Biochemist: The target is a gene transfer agent family protein from Acuticoccus, possibly just one domain of it, and the binder is a nanobody.

Target sequence: MKHFFGDGEYEFALTLSLIEEIERQTDLGLPSLARSLLADSWRARDVKTILRLSLVGGGLDPERATSIIEAYMLPTGLTKCALIALVTLSDLMGAVDDDDTEEVPA

Starting nanobody: QVQLVESGGGLVQAGGSLRLSCAASGFTISGALMYWYRQAPGKEREWVAAILARNGVTEYADSVKGRFTISRDNAKNTVYLQMNSLKPEDTAVYYCYVFRGGRYWGQGTQVTVSA

Predicted structure:
């Protein structure tokens, strides 16, 4: 999913290997990270890790992703960054299957 | 059971305003990330805005930033989309969306912006 971030619009996306790297670096599972973001009880370093690796998954090389996050995370605001992280995790989880549990028009 | 019901769509001239509502039932929006999406004829559904209802923080697609405002009223369990400075390219069906143990879409509300 694309978001304006800092100086431009960037793709925020994750592969399975990048999800595993997030879990390794944060020592938390994806559902636990998503719950912490929903509850507004997150650590800034976890938000940073999610966003940086999401930029890599969106096509940035790792050094560029690090530079973008270090330059713009604070000017953007930590709560907004936490929202972008939560949207990225939720979009990934929501992209798995069509939902047939209820009547849906989509 | 989770349900989302949109309302407030209609026909409006370019430059005009509309306010959409999404009434939620079966869950409390204050624990959720709530979204608006839209789908124009012949196009894929696209994200418009999101709000974390707990603290009111918002994010917008670039195409609507500055013109649209997502908000909520936790007491009414309702999310809103205020659409100002409407353009013909905003013509679409607008959907409320939440993920809670499954994906839930509202029925959609048609917004038509005439030149």
């Amino acid at each position: 999913m694309k978001h304006f971030f800092g100086d431009g619009e960037y793709e925020f996306a994750l592969t399975l290997s990048l999800i595993e790297e997030i879990e390794r670096q944060t020592d938390l599972g994806l559902p636990s990270l998503a719950r912490s973001l929903l509850a507004d009880s997150w650590r800034a370093r976890d938000v940073k890790t999610i966003l940086r690796l999401s930029l890599v998954g969106g096509g940035l090389d790792p050094e560029r992703a690090t530079s973008i996050i270090e330059a713009y995370m604070l000017p953007t605001g930590l709560t907004k960054c936490a929202l972008i992280a939560l949207v990225t995790l939720s979009d990934l989880m929501g992209a798995v299957d069509d939902d047939d549990t209820e009547e849906v028009p989509a | 059971q989770v349900q989302l019901v949109e309302s407030g769509g209609g026909l409006v001239q370019a430059g005009g305003s509309l306010r959409l509502s999404c009434a939620a039932s079966g869950f409390t929006i204050s624990g959720a990330l709530m979204y608006w999406y839209r789908q124009a004829p012949g196009k894929e559904r696209e994200w418009v805005a999101a709000i974390l209802a707990r603290n009111g923080v918002t994010e917008y697609a670039d195409s609507v930033k500055g013109r649209f405002t997502i908000s909520r009223d936790n007491a009414k369990n309702t999310v809103y989309l205020q659409m100002n400075s409407l353009k013909p390219e905003d013509t679409a069906v607008y959907y409320c969306y939440v993920f809670r143990g499954g994906r839930y879409w509202g029925q959609g509300t048609q917004v038509t912006v005439s030149a």

Structural biologist: All the structures and binding effects we discuss are computed, not measured.

Biochemist: Numbering sequentially along each chain, the first mutant is p.Phe99Tyr, in the binder's CDR3. Phe99 lies against the target's Met93 and Gly94. What does adding a hydroxyl do?

Structural biologist: It ranks far worse than the starting design, which remains our reference. The mutant has no reliable pose, so I can't describe its contacts. Possibly the hydroxyl ends up against a nonpolar surface, with no hydrogen-bond partner to replace water.

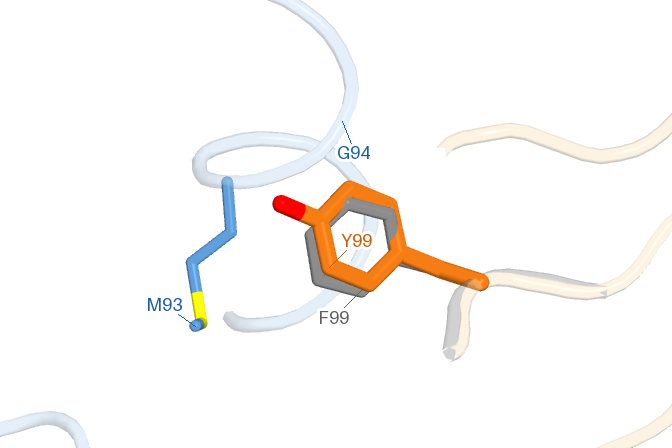
The p.Phe99Tyr replacement overlaid on the reference pose near target Met93 and Gly94, with the old side chain gray, the new one orange and target residues blue. Dashes in these pictures mark polar contacts in a single prediction; the text counts only contacts that most of the models share.

Biochemist: Next is p.Leu52Val in CDR2, where the leucine rests on the target's Leu38.

Structural biologist: This also ranks far worse, and the complex can't be modelled with confidence. Valine is hydrophobic too, but it is shorter and branches nearer the backbone, so it may fail to reach Leu38.

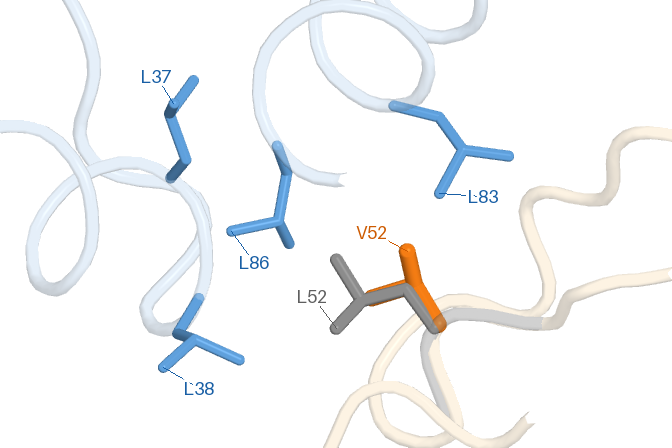
The p.Leu52Val replacement overlaid on the reference pose, with target Leu37, Leu38, Leu83 and Leu86.

Biochemist: What about p.Arg103His in CDR3? The arginine runs along the target's Gly94, Ala95 and Asp97.

Structural biologist: Histidine ranks worse, and its binding pose is uncertain. Arginine's contacts here are packing rather than a salt bridge, so its aliphatic stem may be the useful part. A compact, polar ring would imitate that poorly.

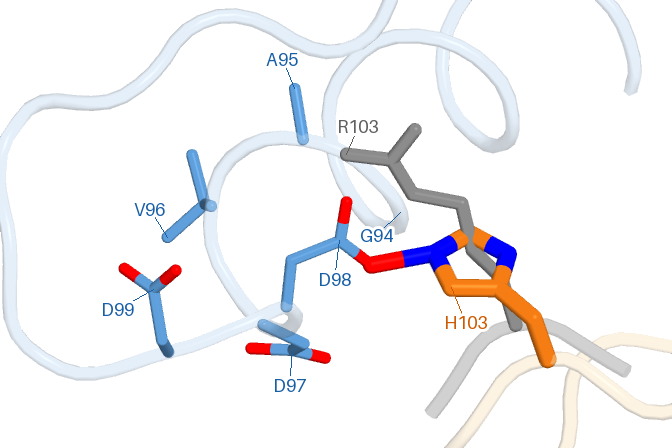
The p.Arg103His replacement beside the target stretch from Gly94 to Asp99.

Biochemist: Then p.Ala50Gly, in CDR2. Ala50 only grazes the target's Leu83 and Val87.

Structural biologist: Losing that methyl makes the design rank far worse, with no dependable pose. Such light contacts hardly explain it. Glycine might loosen the backbone supporting CDR2, or leave a small cavity.

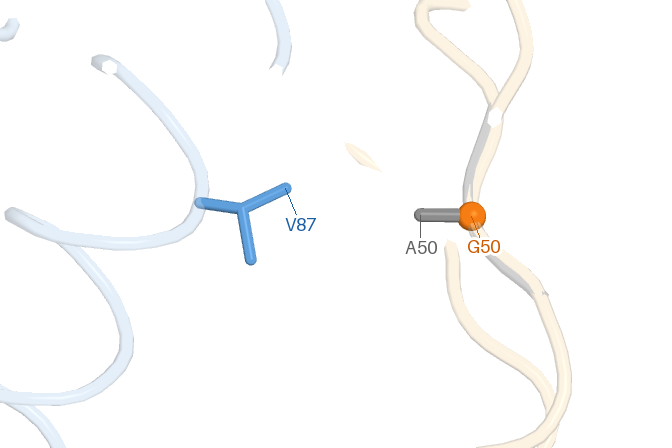
The p.Ala50Gly replacement overlaid on the reference pose near target Val87.

Biochemist: Also in CDR2, Val57 sits against the target's Thr79 and Leu83. How does p.Val57Trp fare?

Structural biologist: It ranks far worse, and no convincing arrangement of the complex emerges. Valine already meets the target helix, so I suspect the much larger indole has no room without pushing the partners apart.

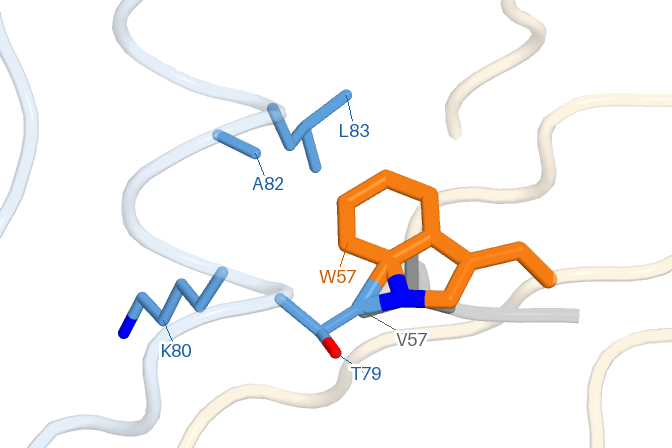
The p.Val57Trp replacement with target Thr79, Lys80, Ala82 and Leu83.

Biochemist: And p.Tyr104His, at the end of CDR3? That tyrosine has no consistent contact with the target.

Structural biologist: The mutant ranks worse, so the starting design is still the reference. Its pose is unreliable, and there is no lost tyrosine contact to blame. The ring may help support the binder's own loop.

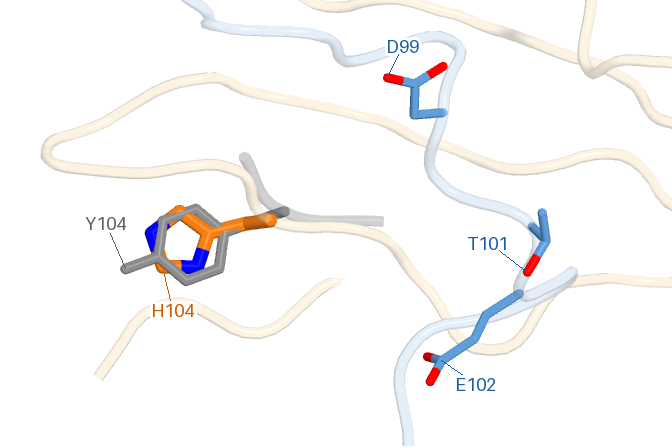
The p.Tyr104His replacement with target Asp99, Thr101 and Glu102.

Biochemist: We return to the arginine lying along the target's Gly94, Ala95 and Asp97, this time with p.Arg103Leu.

Structural biologist: Leucine ranks better, and this mutant becomes the reference. It keeps the packing on Gly94 and Ala95 and gives up Asp97, while the binder's framework Tyr37 gains a hydrogen bond to the target's Asp91. Glycine and alanine leave a shallow nonpolar surface, which probably suits leucine. Taken with the histidine result, this suggests that aliphatic packing matters more here than positive charge.

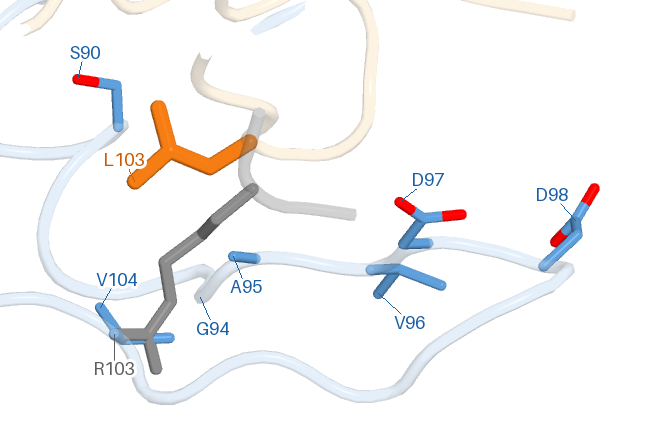
The p.Arg103Leu replacement with target residues including Ser90, Gly94, Ala95 and Asp97.

Biochemist: Next door in CDR3, Gly102 makes no lasting target contact. What happens with p.Gly102Arg?

Structural biologist: The ranking is about the same, and the replacement isn't kept. The arginine does form a salt bridge with the target's Glu103. On a presumably exposed, mobile stretch, that pairing may barely repay the cost of shedding water and holding the side chain still.

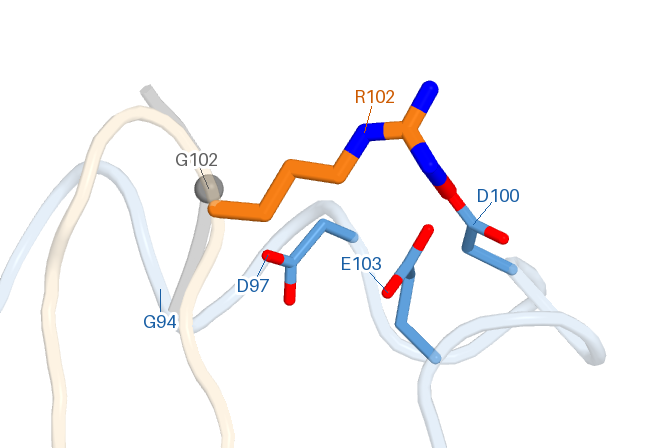
The p.Gly102Arg replacement with target Gly94, Asp97, Asp100 and Glu103.

Biochemist: In CDR1 we have p.Leu33Phe. Leu33 nestles against the target's Leu86 and Val87.

Structural biologist: Phenylalanine ranks far worse, leaving no pose I would trust. Both residues are hydrophobic, so shape is the likely problem. A broad, rigid ring may not fit where a branched chain meshes with the helix.

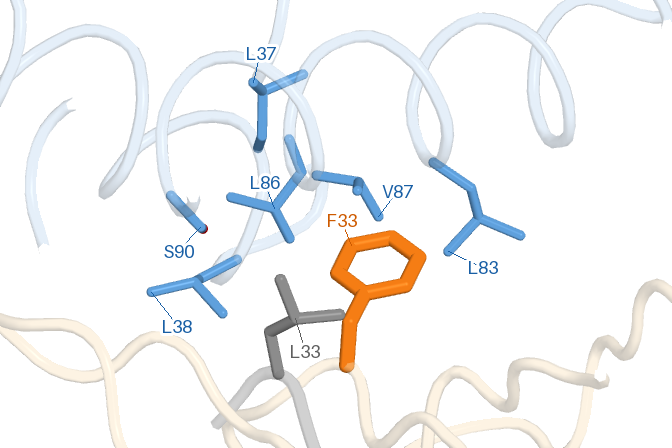
The p.Leu33Phe replacement among target Leu37, Leu38, Leu83, Leu86, Val87 and Ser90.

Biochemist: How about p.Arg100Tyr? This CDR3 arginine just brushes the target's Leu38.

Structural biologist: That one ranks worse. The tyrosine finds no steady partner. Elsewhere, the binder's Tyr35 gains packing on the target's Val87, but its Tyr37 loses the hydrogen bond to Asp91, and its Asp62 no longer rests on Glu9. The effect may be indirect, through a small shift in how the nanobody sits.

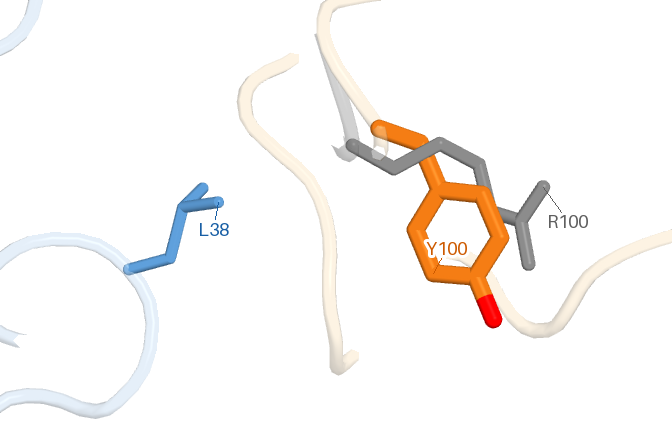
The p.Arg100Tyr replacement near target Leu38.

Biochemist: Now p.Leu103Asp, replacing the leucine that covers the target's Gly94 and Ala95.

Structural biologist: Aspartate ranks far worse, and the binder has no well-defined placement. It removes the nonpolar surface and brings a negative charge near the target's acidic run from Asp97 to Asp100. Either could hurt. At this position leucine leads, arginine follows, and the short polar residues trail, consistent with a need for aliphatic contact.

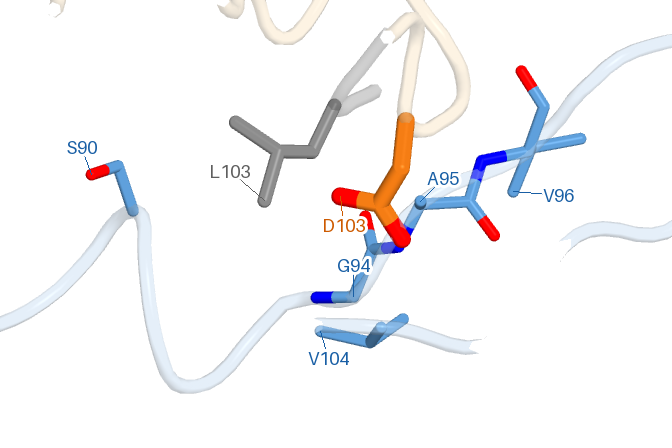
The p.Leu103Asp replacement overlaid on the reference pose, with target Ser90, Gly94, Ala95, Val96 and Val104.

Biochemist: In the current reference, the binder's Phe99 touches the target's Ala34, Leu38, Leu86, Ser90 and Met93. What does p.Phe99Trp do?

Structural biologist: It leaves the ranking essentially unchanged, so phenylalanine stays. Tryptophan keeps those contacts except Leu38, and the binder's Arg54 loses its hydrogen bond to the Leu38 backbone. The pocket seems to accept a larger ring without rewarding it. That suggests tyrosine's trouble lies in where its hydroxyl points, more than in bulk.

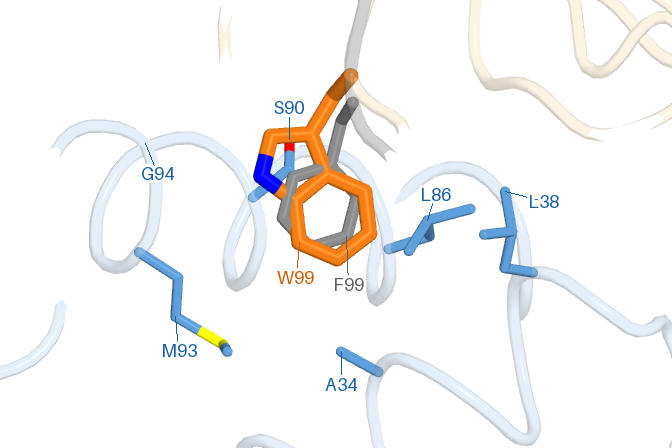
The p.Phe99Trp replacement with target Ala34, Leu38, Leu86, Ser90, Met93 and Gly94.

Biochemist: Next comes p.Ser30Ile in CDR1, where the serine makes no regular contact with the target.

Structural biologist: This mutant ranks better and takes over as the reference, carrying Ile30 along with Leu103. Isoleucine has no regular target contact either, so the interface doesn't explain the gain. It might influence the conformation of CDR1, but that is a guess.

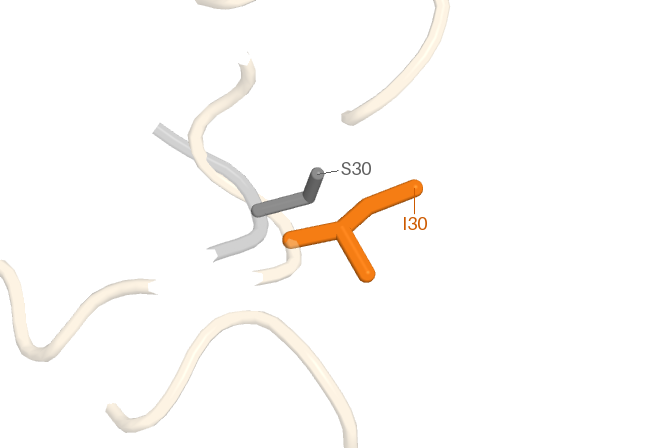
The p.Ser30Ile replacement, with no target residue near enough to be drawn.

Biochemist: On that background we have p.Gly102Arg again. The glycine still has no stable target partner.

Structural biologist: Again the ranking hardly moves, and the reference keeps glycine. This time the arginine makes no persistent contact, so the earlier salt bridge to the target's Glu103 looks like an incidental pairing.

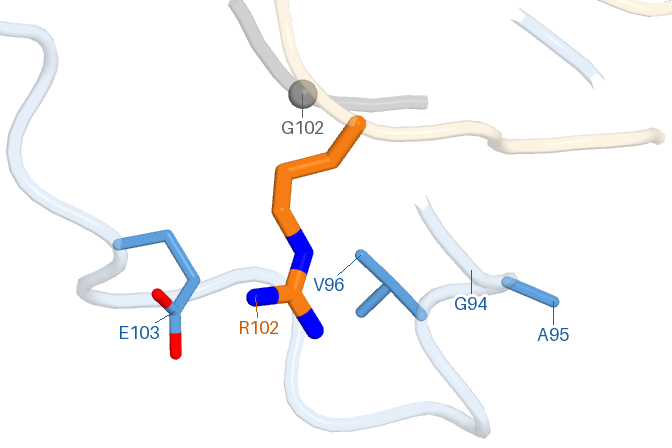
The p.Gly102Arg replacement with target Gly94, Ala95, Val96 and Glu103.

Biochemist: In CDR2, Asn55 hydrogen-bonds to Asp40 in a target loop. What comes of p.Asn55Gln?

Structural biologist: The mutant ranks far worse. Glutamine keeps the bond to Asp40 and even adds packing on the target's Thr79, but the binder's Leu52 loses contact with Leu38. Accommodating the extra methylene may displace CDR2, sacrificing a more valuable hydrophobic contact. That would agree with the valine result at position 52.

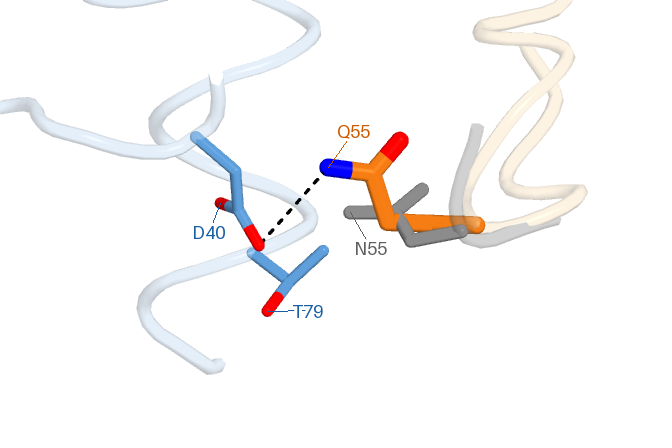
The p.Asn55Gln replacement with target Asp40 and Thr79.

Biochemist: Then p.Tyr97Gln, at the base of the binder's CDR3. The tyrosine doesn't steadily touch the target.

Structural biologist: Glutamine ranks better, so Gln97 joins Ile30 and Leu103 in the reference. It makes no steady contact either, which leaves the cause unclear. A slimmer side chain could let neighbouring binder residues settle differently.

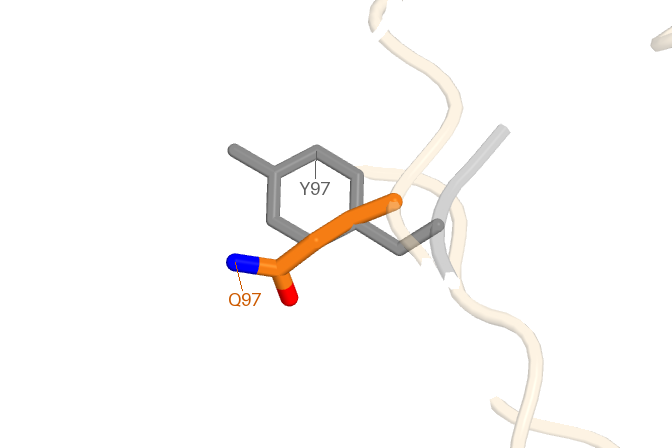
The p.Tyr97Gln replacement, with no target residue close enough to appear.

Biochemist: Here is a pair, p.Tyr35Met/p.Gly102Arg. In CDR1, Tyr35 packs against the target's Val87 and hydrogen-bonds to Ser90, while Gly102 now lightly touches Val96.

Structural biologist: Together they rank better, and both enter the reference. Met35 keeps the Val87 contact without the hydrogen bond, and Arg102 only skims the target's Asp97. A flexible, nonpolar methionine may fit well against valine. Arg102 alone makes no difference on the earlier backgrounds, but there is no mutant with Met35 alone, so I can't assign the gain to either one.

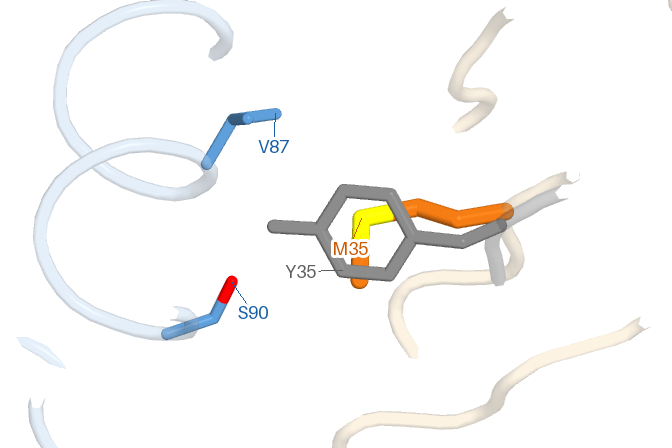
The p.Tyr35Met replacement with target Val87 and Ser90.

Biochemist: What about p.Ala32Pro in CDR1? The alanine makes only glancing contact with the target's Leu38.

Structural biologist: Proline ranks far worse and isn't retained. It touches Leu38 just as lightly, and the binder's Trp47 gains packing on the target's Val87, but Leu52 again comes off Leu38. Proline restricts the backbone and removes an amide hydrogen, so it may distort CDR1 and disturb the neighbouring CDR2.

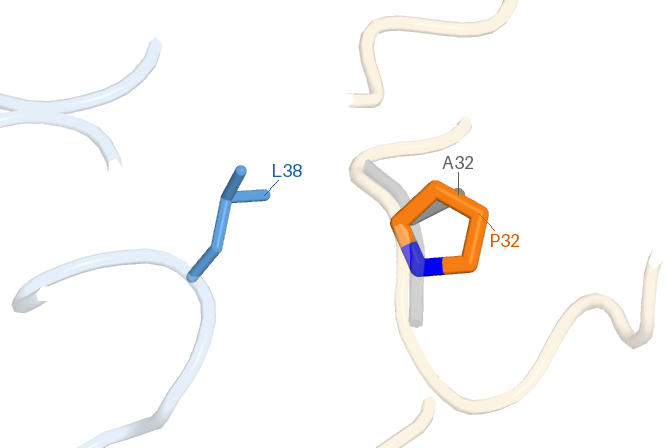
The p.Ala32Pro replacement near target Leu38.

Biochemist: Which design comes out best overall?

Structural biologist: The one carrying p.Ser30Ile/p.Tyr35Met/p.Tyr97Gln/p.Gly102Arg/p.Arg103Leu. It ranks far better than the start, and its interface is predicted with confidence.

Final nanobody: QVQLVESGGGLVQAGGSLRLSCAASGFTIIGALMMWYRQAPGKEREWVAAILARNGVTEYADSVKGRFTISRDNAKNTVYLQMNSLKPEDTAVYYCQVFRGRLYWGQGTQVTVSA

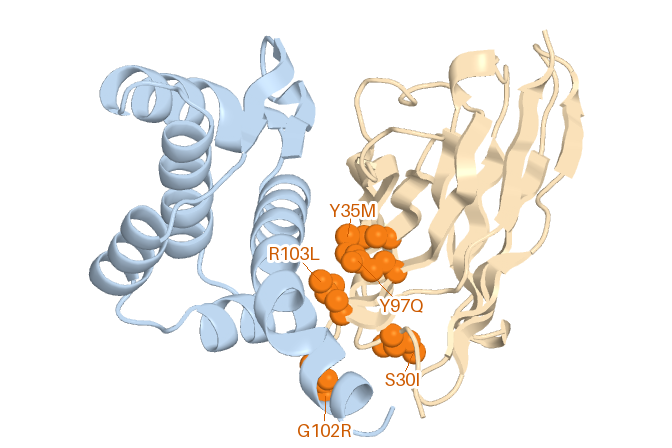
The whole final complex, with the target pale blue, the binder pale orange and the side chains that differ from the start as orange spheres.

Biochemist: So what does this target want from a binder?

Structural biologist: The predictions favor closely fitted nonpolar side chains on its helices. That means binder Leu33 on target Leu86 and Val87, Leu52 on Leu38, and a compact Val57 on Thr79 and Leu83. Position 99 suits phenylalanine, or about equally tryptophan, in the pocket around Ala34, Leu86, Ser90 and Met93. Position 103 prefers leucine over the target's Gly94, and Met35 against Val87 is favored in combination with Arg102.

Polar contacts border that core. The binder's Asn55 bonds to Asp40, where the shorter amide is preferred. Its Arg54 bonds to the Leu38 backbone, its Thr58 backbone and Glu59 side chain engage Lys80, and its framework Tyr37 and Trp47 rest on the target's N-terminal strand, though none of these is varied here. Ile30 and Gln97 are favored without an evident contact to explain why.

The predictions argue against larger rings at binder positions 33 and 57, tyrosine at 99 or 100, histidine or aspartate at 103, and proline at 32. They also favor keeping Ala50 and Tyr104, despite how little these touch the target. Avoid shortening Leu52 or drawing it away from Leu38, since new contacts elsewhere do not appear to make up for that loss.